The starting design is a 126-residue nanobody that sits against a helix, strands and nearby loops of its target, a MIP18 family-like domain-containing protein from Chloroflexota. All structures and binding effects described here are computed, not measured.

Target sequence: MTENTEDVVLEALRGVIDPEIGLNVVELGLIRDLEVENGHTKITMILTTPFCPYGPAMIEQVRRTADEASGGTTEVEIGTELWDPSMMEEGAGGDWGLF

Starting nanobody: EVQLVESGGGLVQPGGSLRLSCAASGFSISARAMSWVRQAPGKGLEWIGRIDLVGKTAYNPSLKSLVTISRDNSKNTLYLQMNSLRAEDTATYYCARHAMGSGDLEDDDLYALDYWGQGTTVTVSS

Structure prediction before any mutation:
């Protein structure tokens, strides 16, 4: 079932850490949408800053993590939304309380 | 095949409450933004609100005090809680999924919605 694979990939992506913030890409709200179709995963991702020096490495880690979780291939596209702390999953960041 | 099936509509008295459900199949609601939209008889479509992949919600300001969107990812189901219902809330209520990459579109941009349910009808009448 496609929905099981999408859930598995999303859960695996919680293992990908933004090294500047120390939180995973899912709880940060960096994964904007995800689709698995015919063994191919498409992910829309954003970064916390427009020119993050870790951006290419995090994108590749997301792609590889999704490949491993799905058993297929993955394409990561960078969305144009500007990241804002209000995009974070509820409870993420704990003591930071920024929103 | 992507399907969205709304349920829970019916007749309710003014001041009453109702919870609508939207059962999704063919995709995971945890992977996509989802919206609720309604259409009153003889009127255009009105966006109610959305819930995104991480569970954050946004609402039409004119409806914000009346509605709450939630989901249960383990059941792949979206919910719309409506309170203090009025006659003008009589409408067909639809759930819809946001297209991949549509995050830059305005919240009420209905062209961002790629799949729609069949709708469930709510009638508010004494």
């Amino acid at each position: 079932m496609t929905e099981n694979t999408e859930d598995v990939v999303l859960e695996a992506l919680r293992g990908v850490i933004d090294p500047e913030i120390g939180l995973n890409v899912v709880e940060l709200g960096l994964i904007r949408d995800l689709e698995v179709e015919n063994g191919h995963t498409k992910i829309t991702m954003i970064l916390t800053t427009p020119f993050c020096p870790y951006g290419p490495a995090m994108i590749e880690q997301v792609r590889r993590t999704a490949d491993e979780a799905s058993g297929g291939t993955t394409e990561v596209e960078i969305g144009t939304e500007l990241w804002d702390p209000s995009m974070m999953e509820e409870g993420a960041g704990g003591d930071w309380g920024l929103f | 095949e992507v399907q969205l099936v709304e349920s829970g509509g019916g007749l309710v008295q003014p001041g009453g409450s109702l919870r609508l459900s939207c059962a999704a199949s063919g995709f995971s609601i945890s992977a996509r933004a989802m919206s609720w939209v309604r259409q009153a008889p003889g009127k255009g479509l009105e966006w109610i609100g959305r819930i995104d992949l991480v569970g954050k919600t946004a609402y039409n300001p004119s409806l914000k005090s009346l509605v709450t969107i939630s989901r249960d990812n383990s059941k792949n189901t979206l919910y719309l809680q409506m309170n203090s219902l009025r006659a003008e809330d009589t409408a067909t209520y639809y759930c819809a999924r946001h297209a991949m990459g549509s995050g830059d579109l305005e919240d009420d941009d209905l062209y961002a919605l790629d799949y729609w349910g069949q709708g469930t009808t709510v009638t508010v009448s004494s």

Residues are numbered sequentially along each chain, not by an antibody scheme. In CDR1, S28 and S30 meet the target's first helix, while A31 pairs with the backbone of target L34 in the strand spanning R32 to E35. In CDR2, D52 forms a salt bridge with target R32, L53 rests on target L10 and I31, and V54 and K56 reach the loop carrying target M88 and E89. CDR3 lays M100 and G101 against the strands and extends D104 to target T80. Each step mutates the current lead, the best design so far.

The first step is M100P, replacing a methionine that lies across target D33, L34, E35 and K42. Predicted affinity falls sharply. No reliable binding arrangement emerges, perhaps because proline both removes the long side chain and restricts the backbone.

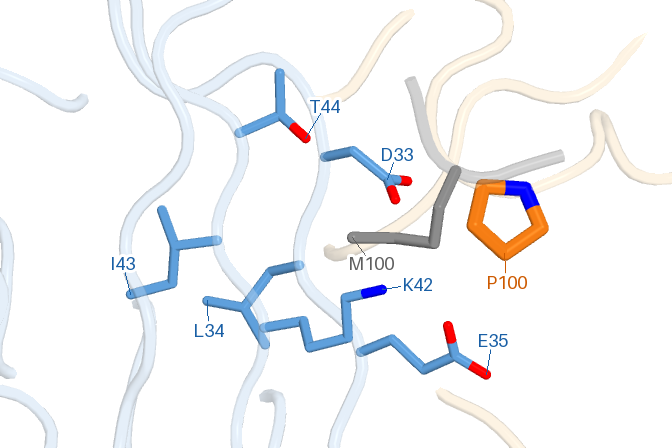
M100P near target D33 to E35 and K42 to T44, with the old side chain gray, the new one orange and target residues blue. Dashes in these pictures mark polar contacts in a single prediction; the description keeps to bonds found in a majority of the models.

F27Y adds a hydroxyl to a CDR1 ring that only grazes target E3 and E6. Predicted binding is weaker. Tyrosine brushes the same glutamates, so the contacts do not explain the loss.

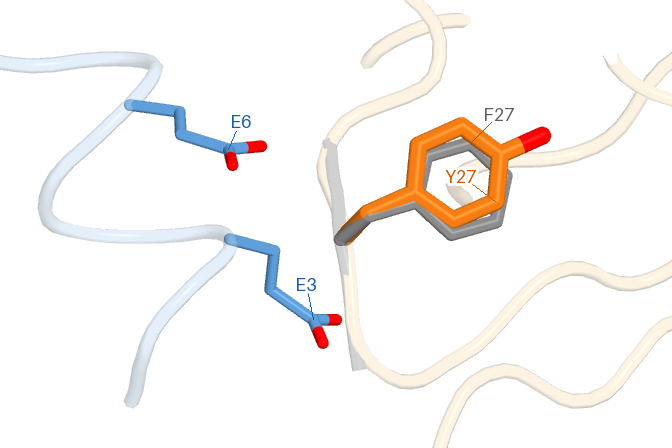
F27Y beside target E3 and E6.

A31L enlarges the alanine that nestles against target L34 and shares a backbone hydrogen bond with it. This is predicted to diminish binding greatly. The nanobody cannot be placed with confidence, suggesting that the closely paired backbones leave too little room for leucine.

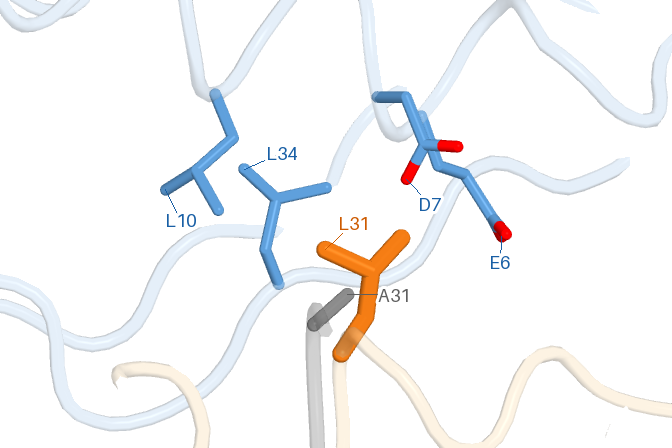
A31L among target E6, D7, L10 and L34.

S28N alters a serine that rests on target E3, hydrogen bonds to target D7 and bonds through its backbone to target E6. Predicted affinity decreases steeply, and the pose becomes uncertain. Asparagine is also polar, but its longer reach probably mismatches this tight arrangement.

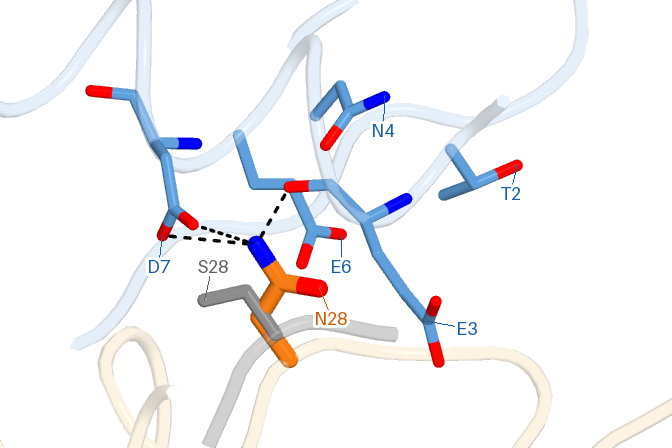
S28N near target E3, E6 and D7.

A33P changes a CDR1 alanine with no consistent target contact. Predicted affinity rises, and this variant becomes the current lead. The proline lightly touches target R32 and D33, while binder V54 gains packing against target V26. With so little direct contact, proline may help by holding CDR1 in a favorable shape.

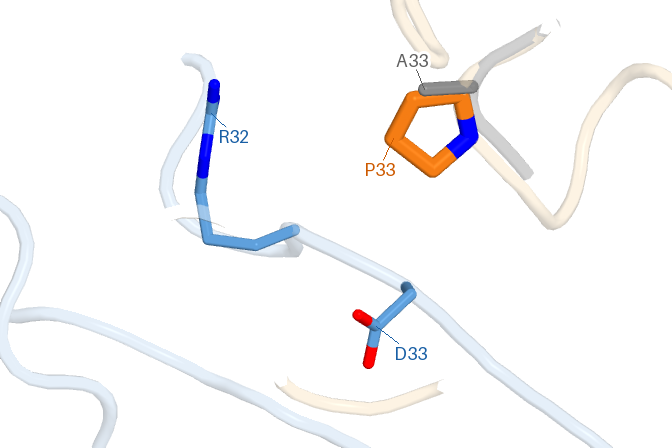
A33P beside target R32 and D33.

V54I adds a carbon to the CDR2 valine, which now lies against target V26 and E89. Predicted binding is much weaker. Isoleucine contacts target M87, M88 and E89 but loses V26, and the backbone of binder G26 gains a hydrogen bond to target E3. The extra bulk may shift how the nanobody sits, at a cost that the new contacts do not repay.

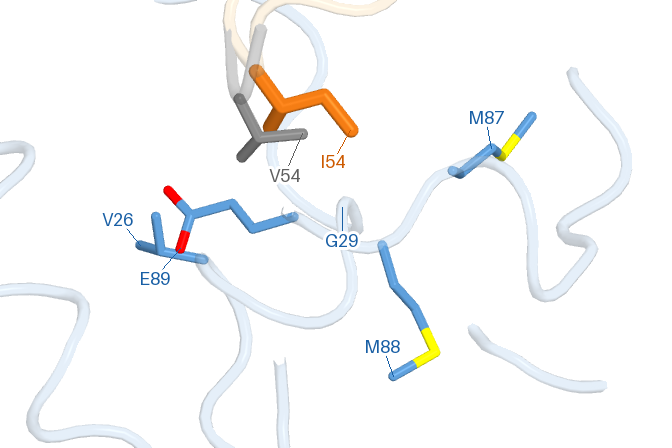
V54I with target V26, G29 and M87 to E89.

M100P is now tried alongside the retained P33, with the methionine still covering target D33 to E35 and K42. Predicted affinity is again far lower, with no dependable pose. The CDR1 mutation apparently does nothing to make proline acceptable here.

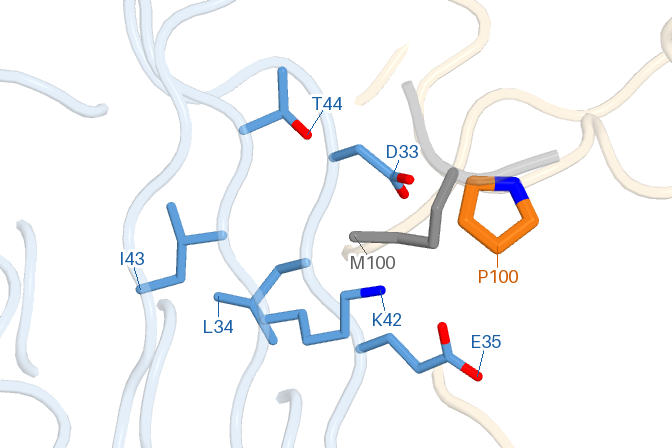
M100P against target D33 to E35 and K42 to T44.

L53K puts a charge in place of a CDR2 leucine that, in the current lead, leans on target I31, R32 and D33. Predicted affinity falls greatly, and the complex is poorly defined. Although the target is acidic overall, lysine here probably sacrifices nonpolar packing and brings a positive charge near target R32.

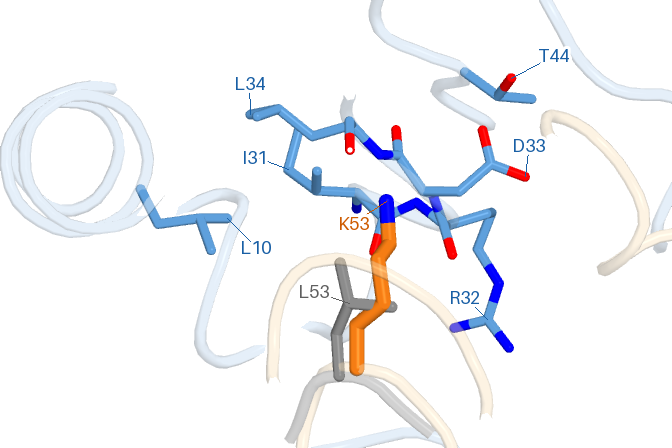
L53K overlaid on the earlier design's pose, near target L10 and I31 to L34.

S28D makes an acid of the serine that engages target E3, E6 and D7. The mutation is predicted to diminish binding severely, and no convincing pose results. Repulsion from these acidic neighbors is plausible, but neutral asparagine also fares badly, so size and hydrogen bond geometry likely matter too.

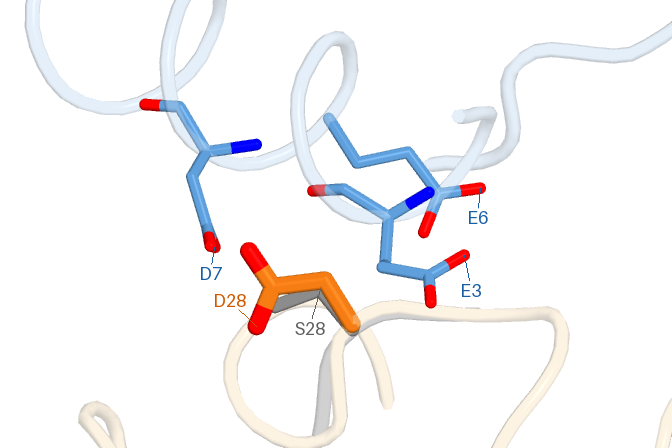
S28D overlaid on the earlier design's pose, with target E3, E6 and D7.

G101P replaces the CDR3 glycine whose backbone hydrogen bonds to target D33. Predicted affinity decreases sharply, leaving the nanobody's placement in doubt. Proline lacks a backbone NH and cannot adopt many glycine conformations, and either limitation could break this contact.

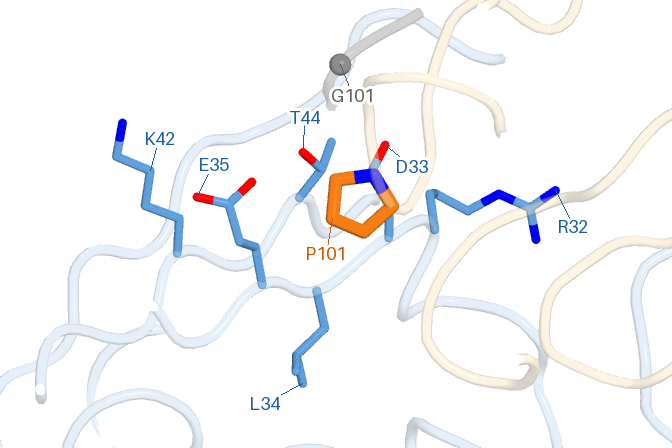
G101P overlaid on the earlier design's pose, near target R32 to E35, K42 and T44.

R32W exchanges the binder's CDR1 arginine, which forms a salt bridge with target E35 in the current lead, for tryptophan. Predicted binding is far weaker, and no trustworthy arrangement is found. The neutral ring cannot replace the charge pair and may also crowd the strand.

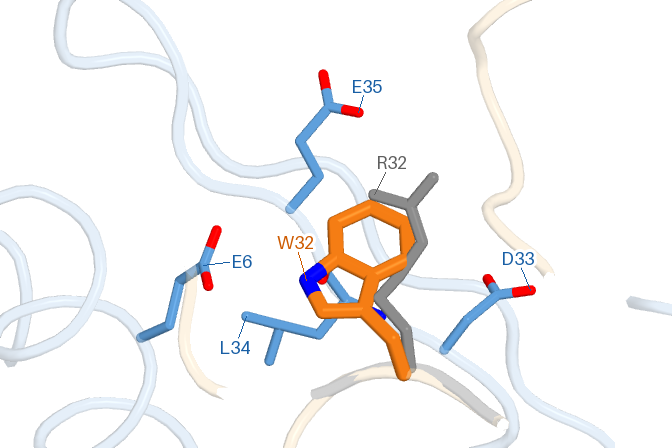
Binder R32W overlaid on the earlier design's pose, with target E6 and D33 to E35.

M100Y places an aromatic ring where methionine spans target D33 to E35 and K42. Predicted affinity is much lower. The pose is uncertain, possibly because a rigid ring cannot follow the surface as a flexible chain does.

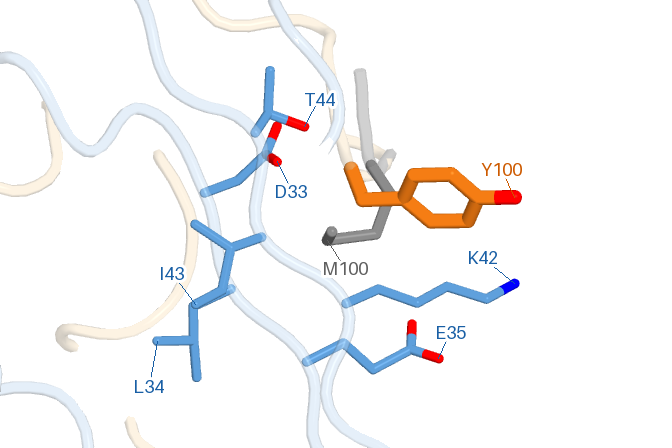
M100Y overlaid on the earlier design's pose, beside target D33 to E35 and K42 to T44.

S30R lengthens a CDR1 serine that hydrogen bonds to target D7 in the starting design but now only skims D7 and L10. This is predicted to boost binding, and S30R joins A33P in the current lead. Arginine lies against target L10 and forms a salt bridge with target E11. These gains seem to outweigh the nearby positive charge of target R14.

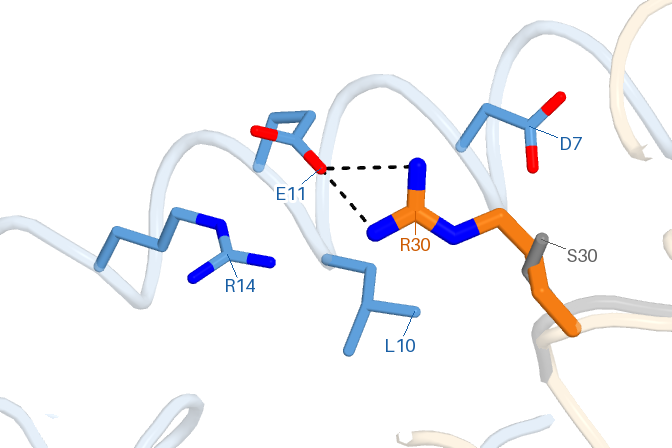
S30R beside target D7, L10, E11 and R14.

M100N substitutes a short amide for the methionine resting on target D33 to E35 and K42. Predicted affinity falls steeply. Asparagine hydrogen bonds to target D33 but gives up the packing, which suggests that a polar contact cannot make up for broad coverage here.

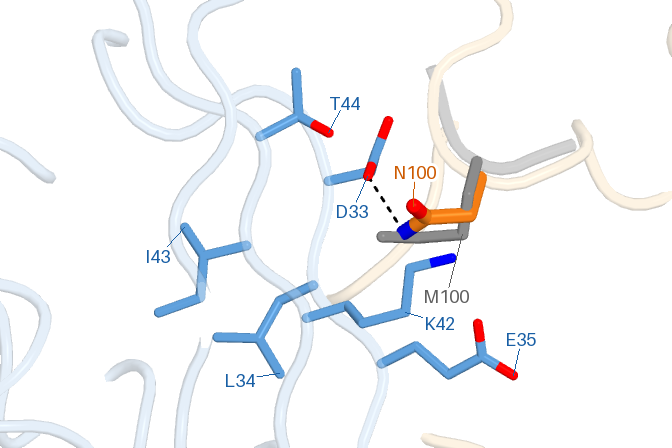
M100N with target D33 to E35 and K42 to T44.

Y111S trims a CDR3 tyrosine that makes no lasting contact with the target. Predicted affinity increases, and the mutation is carried forward. Serine makes no steady contact either, so the interface offers no explanation, although an effect on the shape of CDR3 is possible.

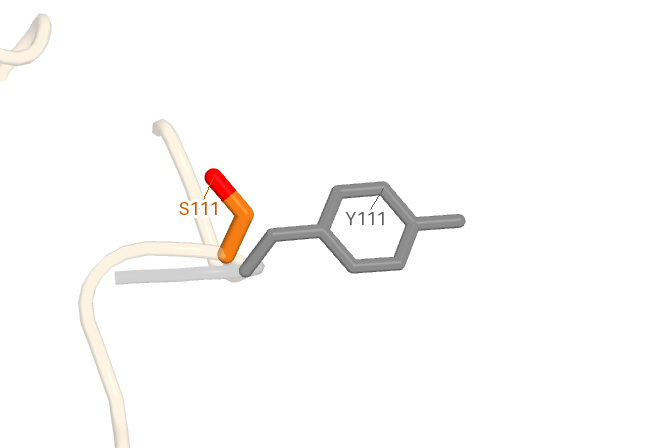
Y111S, with no target residue close enough to be drawn.

D104E extends the CDR3 aspartate that presses against target T80 and hydrogen bonds to both T80 and the backbone of target E81. Predicted affinity is about the same, so the current lead keeps D104. Glutamate only brushes those residues, hinting that the aspartate's bonds bring little net benefit.

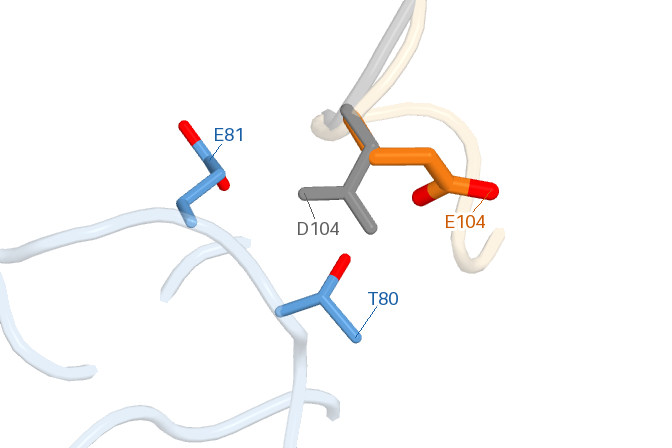
D104E beside target T80 and E81.

M100H sets an imidazole ring in place of the methionine covering target D33 to E35 and K42. Predicted binding is much weaker. Histidine hydrogen bonds to target D33 and E77 and lies against target D33, E35, K42 and I43, yet like asparagine it loses target L34. A flexible, nonpolar fit that includes L34 may be what all the tested replacements lack.

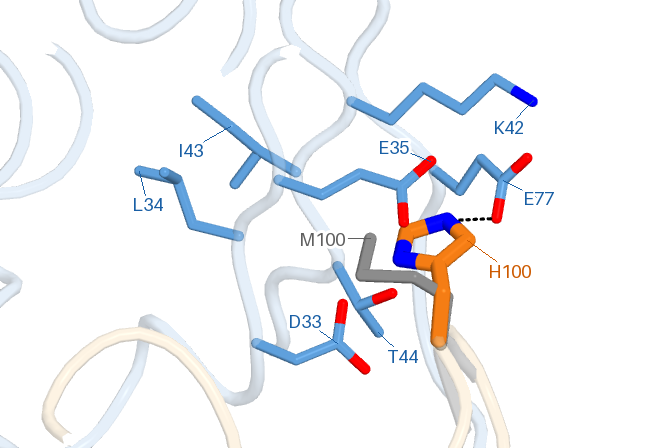
M100H with target D33 to E35, K42 to T44 and E77.

The best design overall is A33P/S30R/Y111S. Its predicted affinity is far higher than that of the starting nanobody, and its interface is modelled with confidence.

Final nanobody: EVQLVESGGGLVQPGGSLRLSCAASGFSIRARPMSWVRQAPGKGLEWIGRIDLVGKTAYNPSLKSLVTISRDNSKNTLYLQMNSLRAEDTATYYCARHAMGSGDLEDDDLSALDYWGQGTTVTVSS

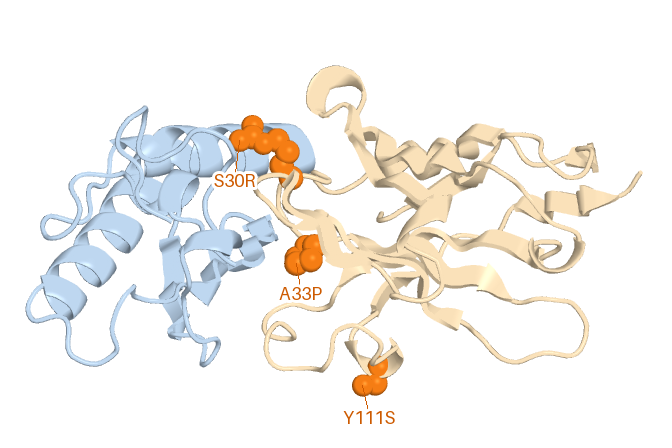
The whole final complex, with the target pale blue, the binder pale orange and side chains that differ from the start as orange spheres.

The predictions favor a binder that fits closely against the target's first helix and its R32 to E35 strand. In CDR1, this means small residues where the chains approach closely: serine at 28 against target E3, E6 and D7, and alanine at 31 against target L34. Long, positive side chains suit binder positions 30 and 32, where arginines reach target E11 and E35 respectively. Proline at 33 and serine at 111 appear to help indirectly.

Elsewhere, the predictions favor well-fitted nonpolar side chains: leucine at 53 on target I31 to D33, compact valine at 54 on target V26 and E89, and flexible methionine at 100 across the strands, followed by glycine at 101. Binder K56 adds a salt bridge to target E90, while position 104 accepts either acid. The mutations to avoid are larger residues at 28, 31 or 54, tyrosine at 27, tryptophan at 32, lysine at 53, proline at 100 or 101, and polar or aromatic substitutes for M100, even when they add hydrogen bonds.